# Designing a minibinder against phosphoheptose isomerase

A phenylalanine sits in a loop of bacterial phosphoheptose isomerase, just ahead of a short helix. This loop, the helix and a neighbouring tryptophan-bearing loop form the site for a 71-residue minibinder. All structures and outcomes here are model predictions, and experiments might show different effects on binding.

Target sequence: MLAHLHPHSLLAVDLDGTLCHSEYWGKGTPKPIKENIAIVKKLYFAGYHIVIYTARNPSFRMVTEHWLQKNGVWYHALVMGERKMGFDLLIDDKAINSKDFFDGNIWKQIMR

Starting binder: QNFFPYRNDPIYKYFMDRLLELVTKFEEGAMDPEKILKKLQALIDEAEDKDEDFFRFLQSQYDEIKRMAEQ

This is the structural model for those sequences.
Amino acid sequence: MLAHLHPHSLLAVDLDGTLCHSEYWGKGTPKPIKENIAIVKKLYFAGYHIVIYTARNPSFRMVTEHWLQKNGVWYHALVMGERKMGFDLLIDDKAINSKDFFDGNIWKQIMR
Amino acid sequence: QNFFPYRNDPIYKYFMDRLLELVTKFEEGAMDPEKILKKLQALIDEAEDKDEDFFRFLQSQYDEIKRMAEQ
Repeated sequence: MLAHLHPHSLLAVDLDGTLCHSEYWGKGTPKPIKENIAIVKKLYFAGYHIVIYTARNPSFRMVTEHWLQKNGVWYHALVMGERKMGFDLLIDDKAINSKDFFDGNIWKQIMR
Repeated sequence: QNFFPYRNDPIYKYFMDRLLELVTKFEEGAMDPEKILKKLQALIDEAEDKDEDFFRFLQSQYDEIKRMAEQ
């Protein structure tokens, strides 16, 4: 299924609900999902091109980059809501659910 | 930004953490925009004597939030 990924293939990784929890009540800032962040770091150093792909408003690019840096996320580019719609469901032939990829350990299939 | 230029500046971290909190509340609709703008003005006032670039940056963020809230 993922066998056709190449060295330096582009991985678009969502932010909200994927690298941080969407719930923040009483905490002030998004809480990192440290396990997923660690996996993205491994993929970065395995040679993949990591693009953080978020629907967050691009006016808040600086604070979004601050959060990524603060929580040790390794990435090559940040693409924001100017290019990503907020959607309720993605129907796409190149998508994989984040829980299957991270919790289901599918990411191990693309490690070299 | 990237992994290099800013990781260990406590003044930068202080202001950016506070701003991140306000922006998070704004995007989630967790606080009235008028109240967010009051808190952001207080943060702007704190920055005025410390760093001209942060002062101007925070003012630009204030203007953006105000513009979005008026849509």

The phenylalanine is the target's F60. The binder's first and third helices gather around it and the target's M62, V63 and H66. Each variant is made from, and compared with, the best design so far, called the working design. Mutations always refer to the binder.

## E64Q and M68S

In the binder's third helix, E64 hydrogen-bonds to the target's S59, while M68 rests against its N57 and F60. Changing both is expected to hurt, and the pair is dropped. The model cannot place the variant reliably. Serine probably covers the aromatic ring less well than methionine, though the lost charge at 64 could also matter.

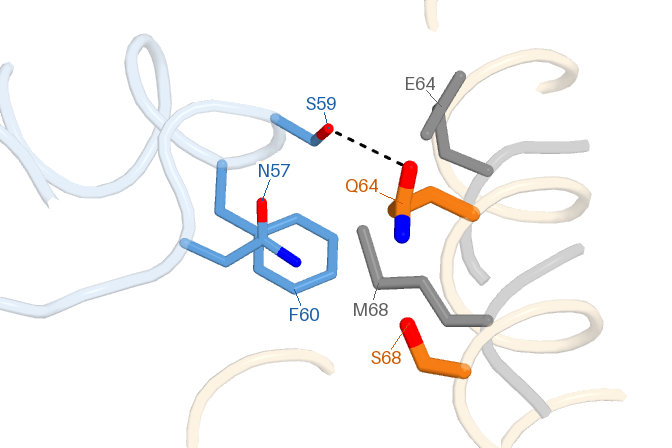
E64Q and M68S near the target's N57, S59 and F60, with old side chains in gray, new ones in orange and target residues in blue. Only one of the repeated predictions is pictured each time, with dashes for its possible hydrogen bonds; the description keeps to bonds found in a majority of the models.

## N2R, F3L and Y6L

In the binder's N-terminal loop, N2 and F3 have no lasting contact, and Y6 only grazes the target's Q69. The modelled interface is essentially unchanged, so the working design stays. None of the new side chains engages the target consistently, which probably explains the indifference.

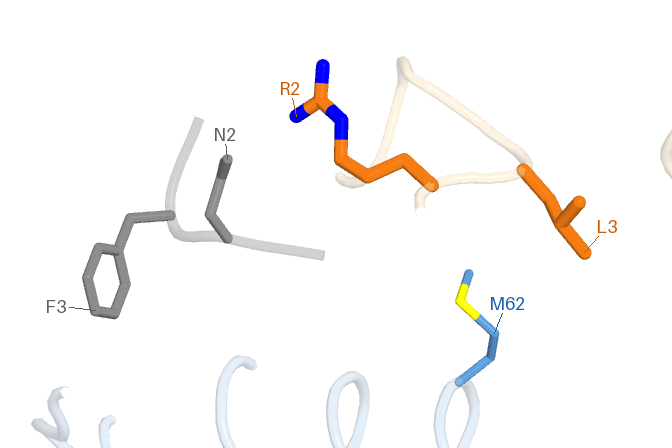
F3L and N2R near the target's M62, with the old binder laid onto the new pose.

## V23P

V23, in the binder's first helix, nestles against the target's F60 and V63. With proline here, the binder is far less likely to bind, by the model, and valine stays. No dependable pose emerges. Proline lacks the amide hydrogen needed for helical hydrogen bonding and may distort the helix where it meets the target.

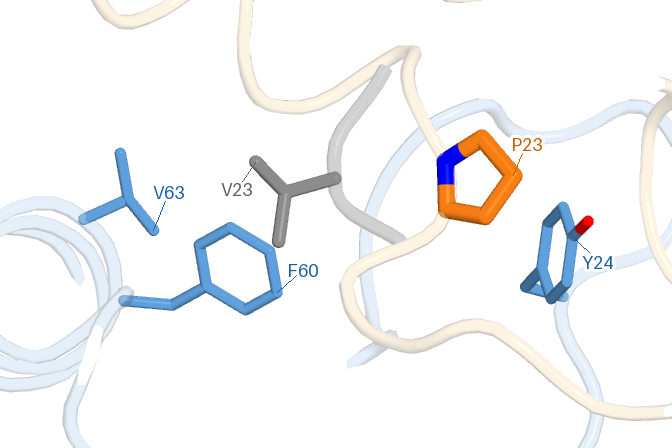
V23P beside the target's Y24, F60 and V63, with the variant laid onto the earlier design's pose.

## Q61S

From the third helix, Q61 hydrogen-bonds to the backbone of the target's S59. The modelled interface deteriorates with serine, which is not kept. The binder's placement becomes uncertain, plausibly because serine is too short to reach the same backbone partner.

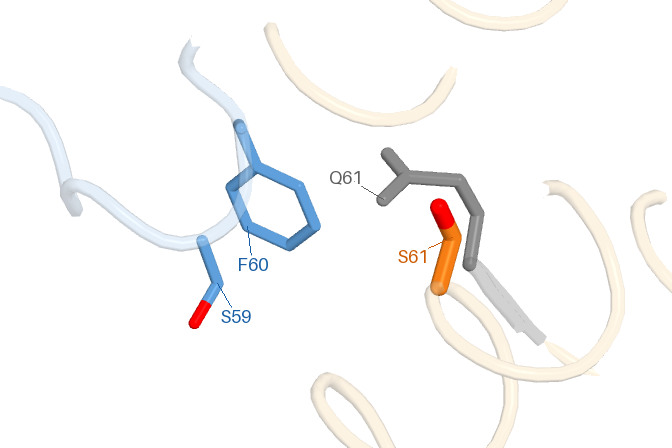
Q61S beside the target's S59 and F60.

## Y12F and F26L

Both sit in the first helix, where Y12 brushes the target's M62 and H66, and F26 leans on its F60. The pair is expected to hurt badly and is discarded. The model finds no convincing arrangement. Losing the contact between aromatic rings is one possible cause, but removal of the tyrosine hydroxyl cannot be excluded.

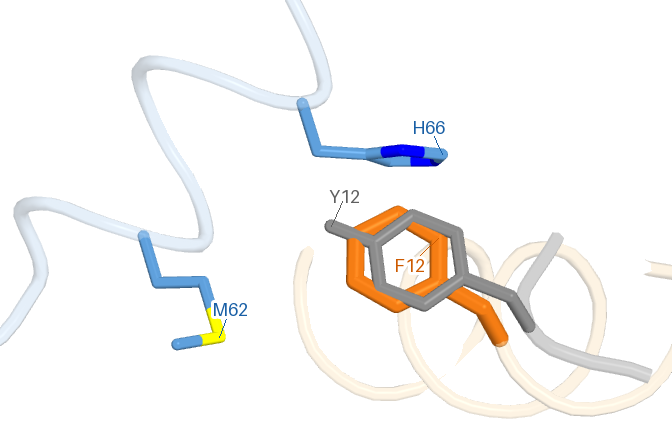
Y12F near the target's M62 and H66.

## K13I, T24S and M68L

In the first helix, K13 skims the target's H66, and T24 lies against its Y24 and P30. In the third, M68 meets the target's N57 and F60. The modelled interface improves, and this becomes the working design.

I13 still just reaches the target's H66, S24 lightly touches its G28, T29 and P30, and L68 keeps the contact with F60. Leucine may cover the ring well with less flexibility than methionine, but no single mutation can be credited.

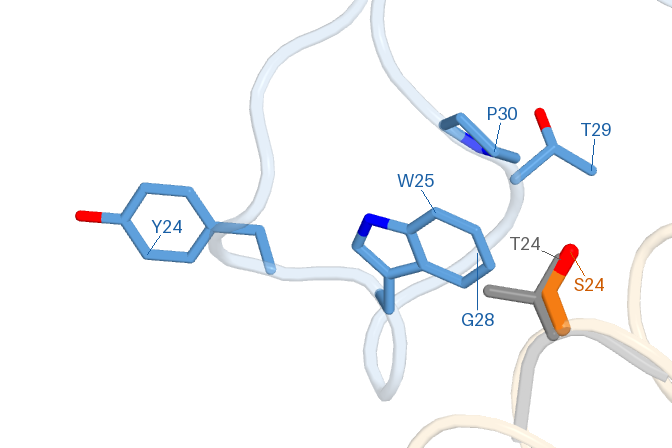
T24S beside the target's Y24, W25, G28, T29 and P30.

## M16H and V23F

These first-helix residues are central: M16 spans the target's M62, V63 and H66, and V23 contacts its F60 and V63. The modelled interface deteriorates sharply, so both mutations are set aside. With no trustworthy pose, the cause is uncertain. Histidine brings polarity to a largely hydrophobic patch, and phenylalanine may crowd the space valine fills.

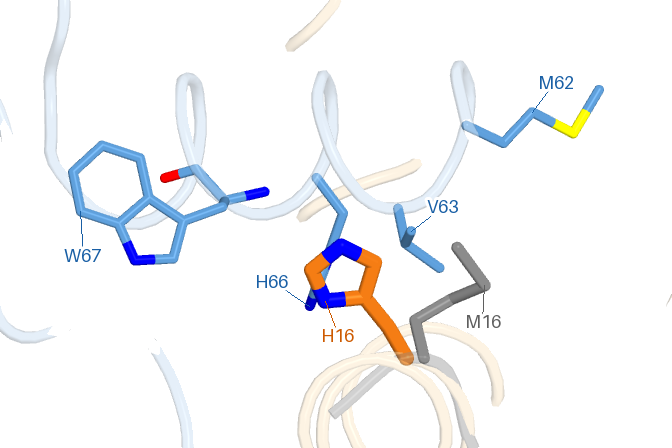
M16H among the target's M62, V63, H66 and W67, with the variant laid onto the earlier design's pose.

## Y6N and E28N

In the working design, the binder's loop residue Y6 rests on the target's Q69, and E28, late in the first helix, on its W25. Replacing both is expected to help, and they are carried forward.

Neither asparagine holds a contact. Instead, the binder's F4 settles against the target's M62, its R7 forms a salt bridge with E65, and its N8 hydrogen-bonds to Q69. The N-terminal loop may have found a better seat, though either mutation could be responsible.

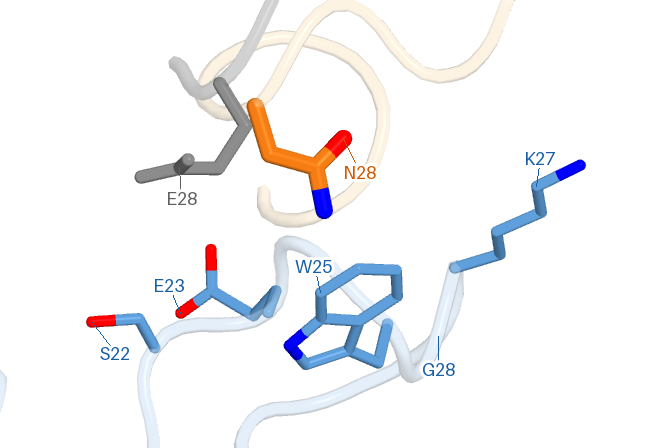
E28N near the target's S22, E23, W25, K27 and G28.

## D17T

D17, in the first helix, hydrogen-bonds to the target's H66 and forms a salt bridge with its K70. The threonine variant is less likely to bind, by the model, so aspartate remains. T17 preserves the hydrogen bond but loses the salt bridge, suggesting that the negative charge itself is useful.

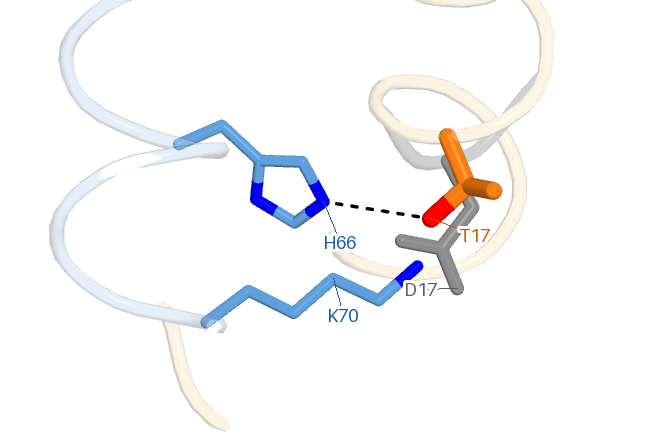
D17T beside the target's H66 and K70.

## E21F and E64R

The first helix's E21 makes glancing contact with the target's T29. The third helix's E64 hydrogen-bonds to the target's S59 and lies against S59 and F60. These mutations are expected to hurt considerably and are not adopted.

F21 and the binder's K25 now meet the target's G28, while R64 bonds to the backbone of its S59 and leaves F60. The contacts do not readily explain so large a decline, although removing both acidic groups may contribute.

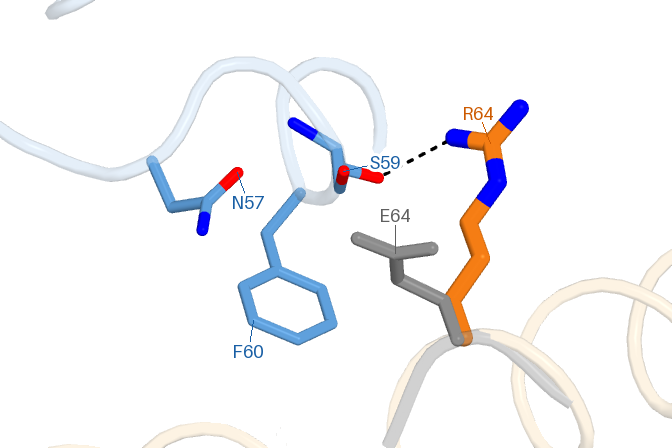
E64R near the target's N57, S59 and F60.

## I65P and L68R

I65 and L68 both press on the target's F60 from the third helix. The modelled interface deteriorates severely, and the working design stands.

P65 still meets the ring, but R68 only grazes the target's N57. The binder's E64 switches from the target's S59 to N57, and its N8 and I13 lose their holds on Q69 and H66. A new contact from the binder's K25 to the target's G28 does not compensate. A proline-distorted helix, a charge replacing hydrophobic cover, or both could be responsible.

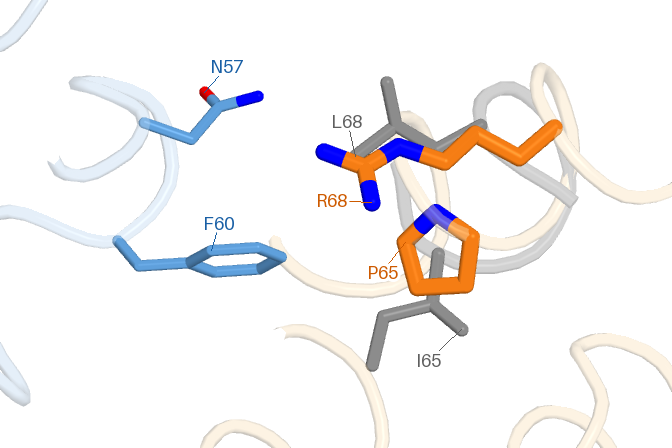
I65P and L68R beside the target's N57 and F60.

## N28G

The binder's N28, near the end of the first helix, has no persistent partner. Glycine makes the design more likely to bind, by the model, and joins the working design.

The glycine itself only skims the target's W25. However, the binder's E21 now hydrogen-bonds to both the side chain and backbone of the target's T29, and its S24 settles against the target's G28. Removing the side chain may let the helix sit closer to this loop.

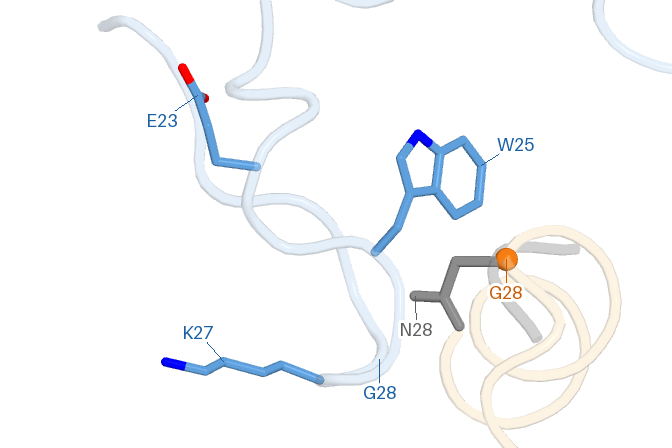
N28G near the target's E23, W25, K27 and G28.

## M16T and V23W

M16 still lies across the target's M62, V63 and H66, and V23 against its F60 and V63. This variant is far less likely to bind, by the model, and is abandoned. It has no reliable docking position. Threonine may underfill methionine's space while tryptophan overfills valine's, but their effects cannot be separated.

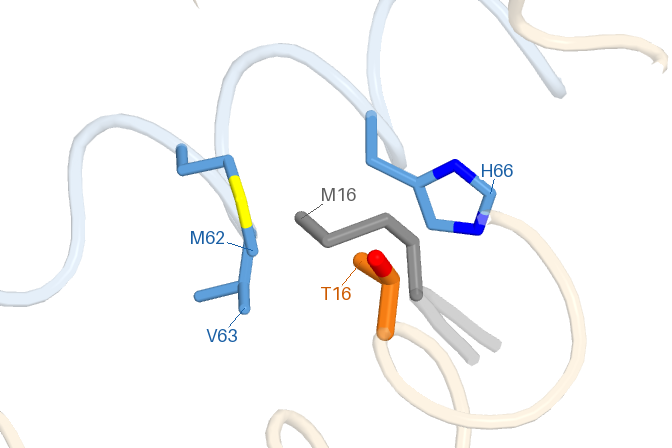
M16T beside the target's M62, V63 and H66.

## S24Y and E64L

The binder's S24 sits against the target's G28, and its E64 hydrogen-bonds to the target's S59. The pair is expected to hurt greatly, so neither is retained. The model cannot settle on a complex. Tyrosine may be too large for the close approach to the loop, and leucine's side chain cannot hydrogen-bond.

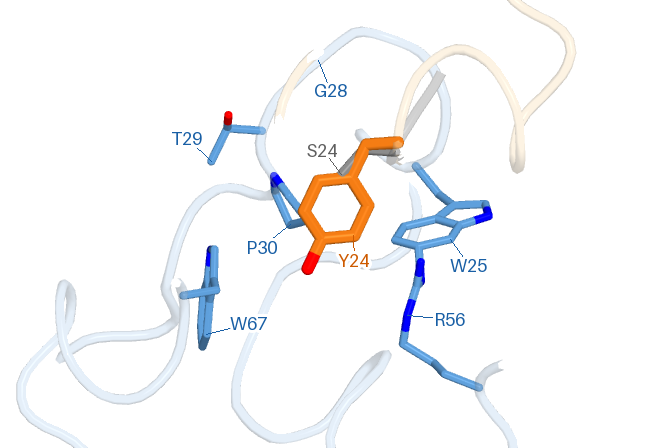
S24Y among the target's W25, G28, T29, P30, R56 and W67.

## R7N and V23Y

The binder's loop residue R7 pairs with the target's E65, and V23 fits against its F60 and V63. The modelled interface deteriorates markedly, leaving the working design in place.

N7 loses the salt bridge. Y23 keeps valine's partners and reaches the target's W25, and the binder's K25 and Q61 gain contacts. Yet its I13 leaves the target's H66, and its E21 loses the target's G28 and T29 backbone. The larger ring may displace the helix, with the missing charge possibly adding to the cost.

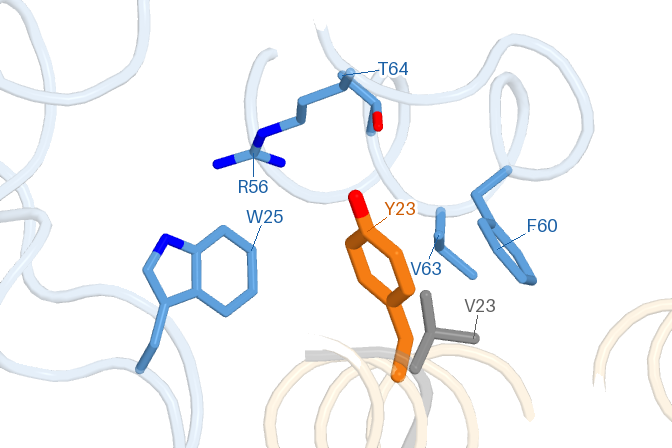
V23Y among the target's W25, R56, F60, V63 and T64.

## E27Q

E27, in the first helix, lies against the target's W25 and F60. Glutamine is expected to make little difference and is not carried forward. It touches the same rings, suggesting that shape matters more than charge here.

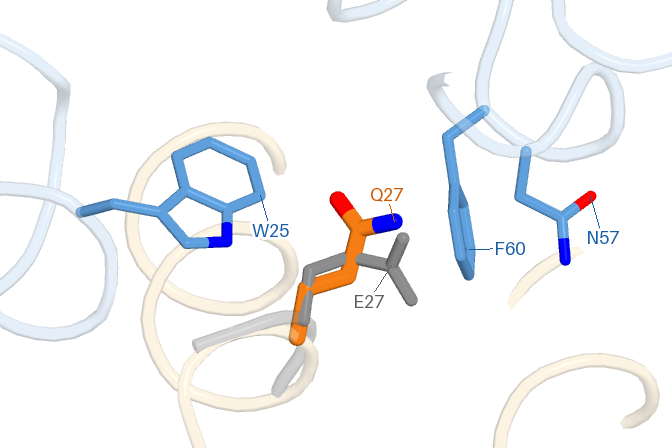
E27Q beside the target's W25, N57 and F60.

## The resulting design

The best design is the one obtained with N28G. Relative to the start, it carries Y6N, K13I, T24S, E28G and M68L. It is far more likely to bind, by the model, and its interface is predicted with confidence.

Final binder: QNFFPNRNDPIYIYFMDRLLELVSKFEGGAMDPEKILKKLQALIDEAEDKDEDFFRFLQSQYDEIKRLAEQ

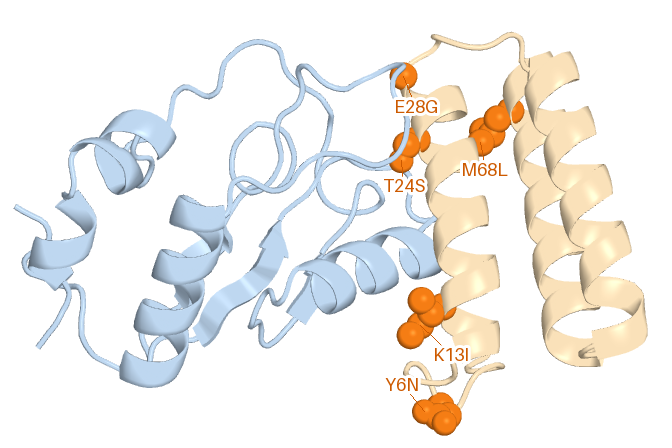
The whole final complex, with the target in pale blue, the binder in pale orange and side chains that differ from the start as orange spheres.

## What this target wants

The predictions favor hydrophobic cover for the target's F60, supplied by the binder's V23, F26, I65 and L68. The binder's M16, L19, L20 and F57 extend that cover along the target's helix, over M62 and V63.

Around this core, they favor an acidic residue at binder position 17 for the target's K70, and a long polar side chain at 61 for the backbone of its S59. The best design also pairs binder R7, N8, E21 and E64 with target E65, Q69, T29 and S59, respectively, though these contacts are not tested individually. Near the target's W25–P30 loop, small residues appear preferable: glycine at binder position 28 and, less certainly, serine at 24.

The predictions argue against proline in the contacting helices and against shortening Q61 or neutralizing D17. Every variant that puts an aromatic ring at binder position 23, or replaces M16 or E64, also fares worse. Each of those includes another mutation, so they are grounds for caution without settling which change does the damage.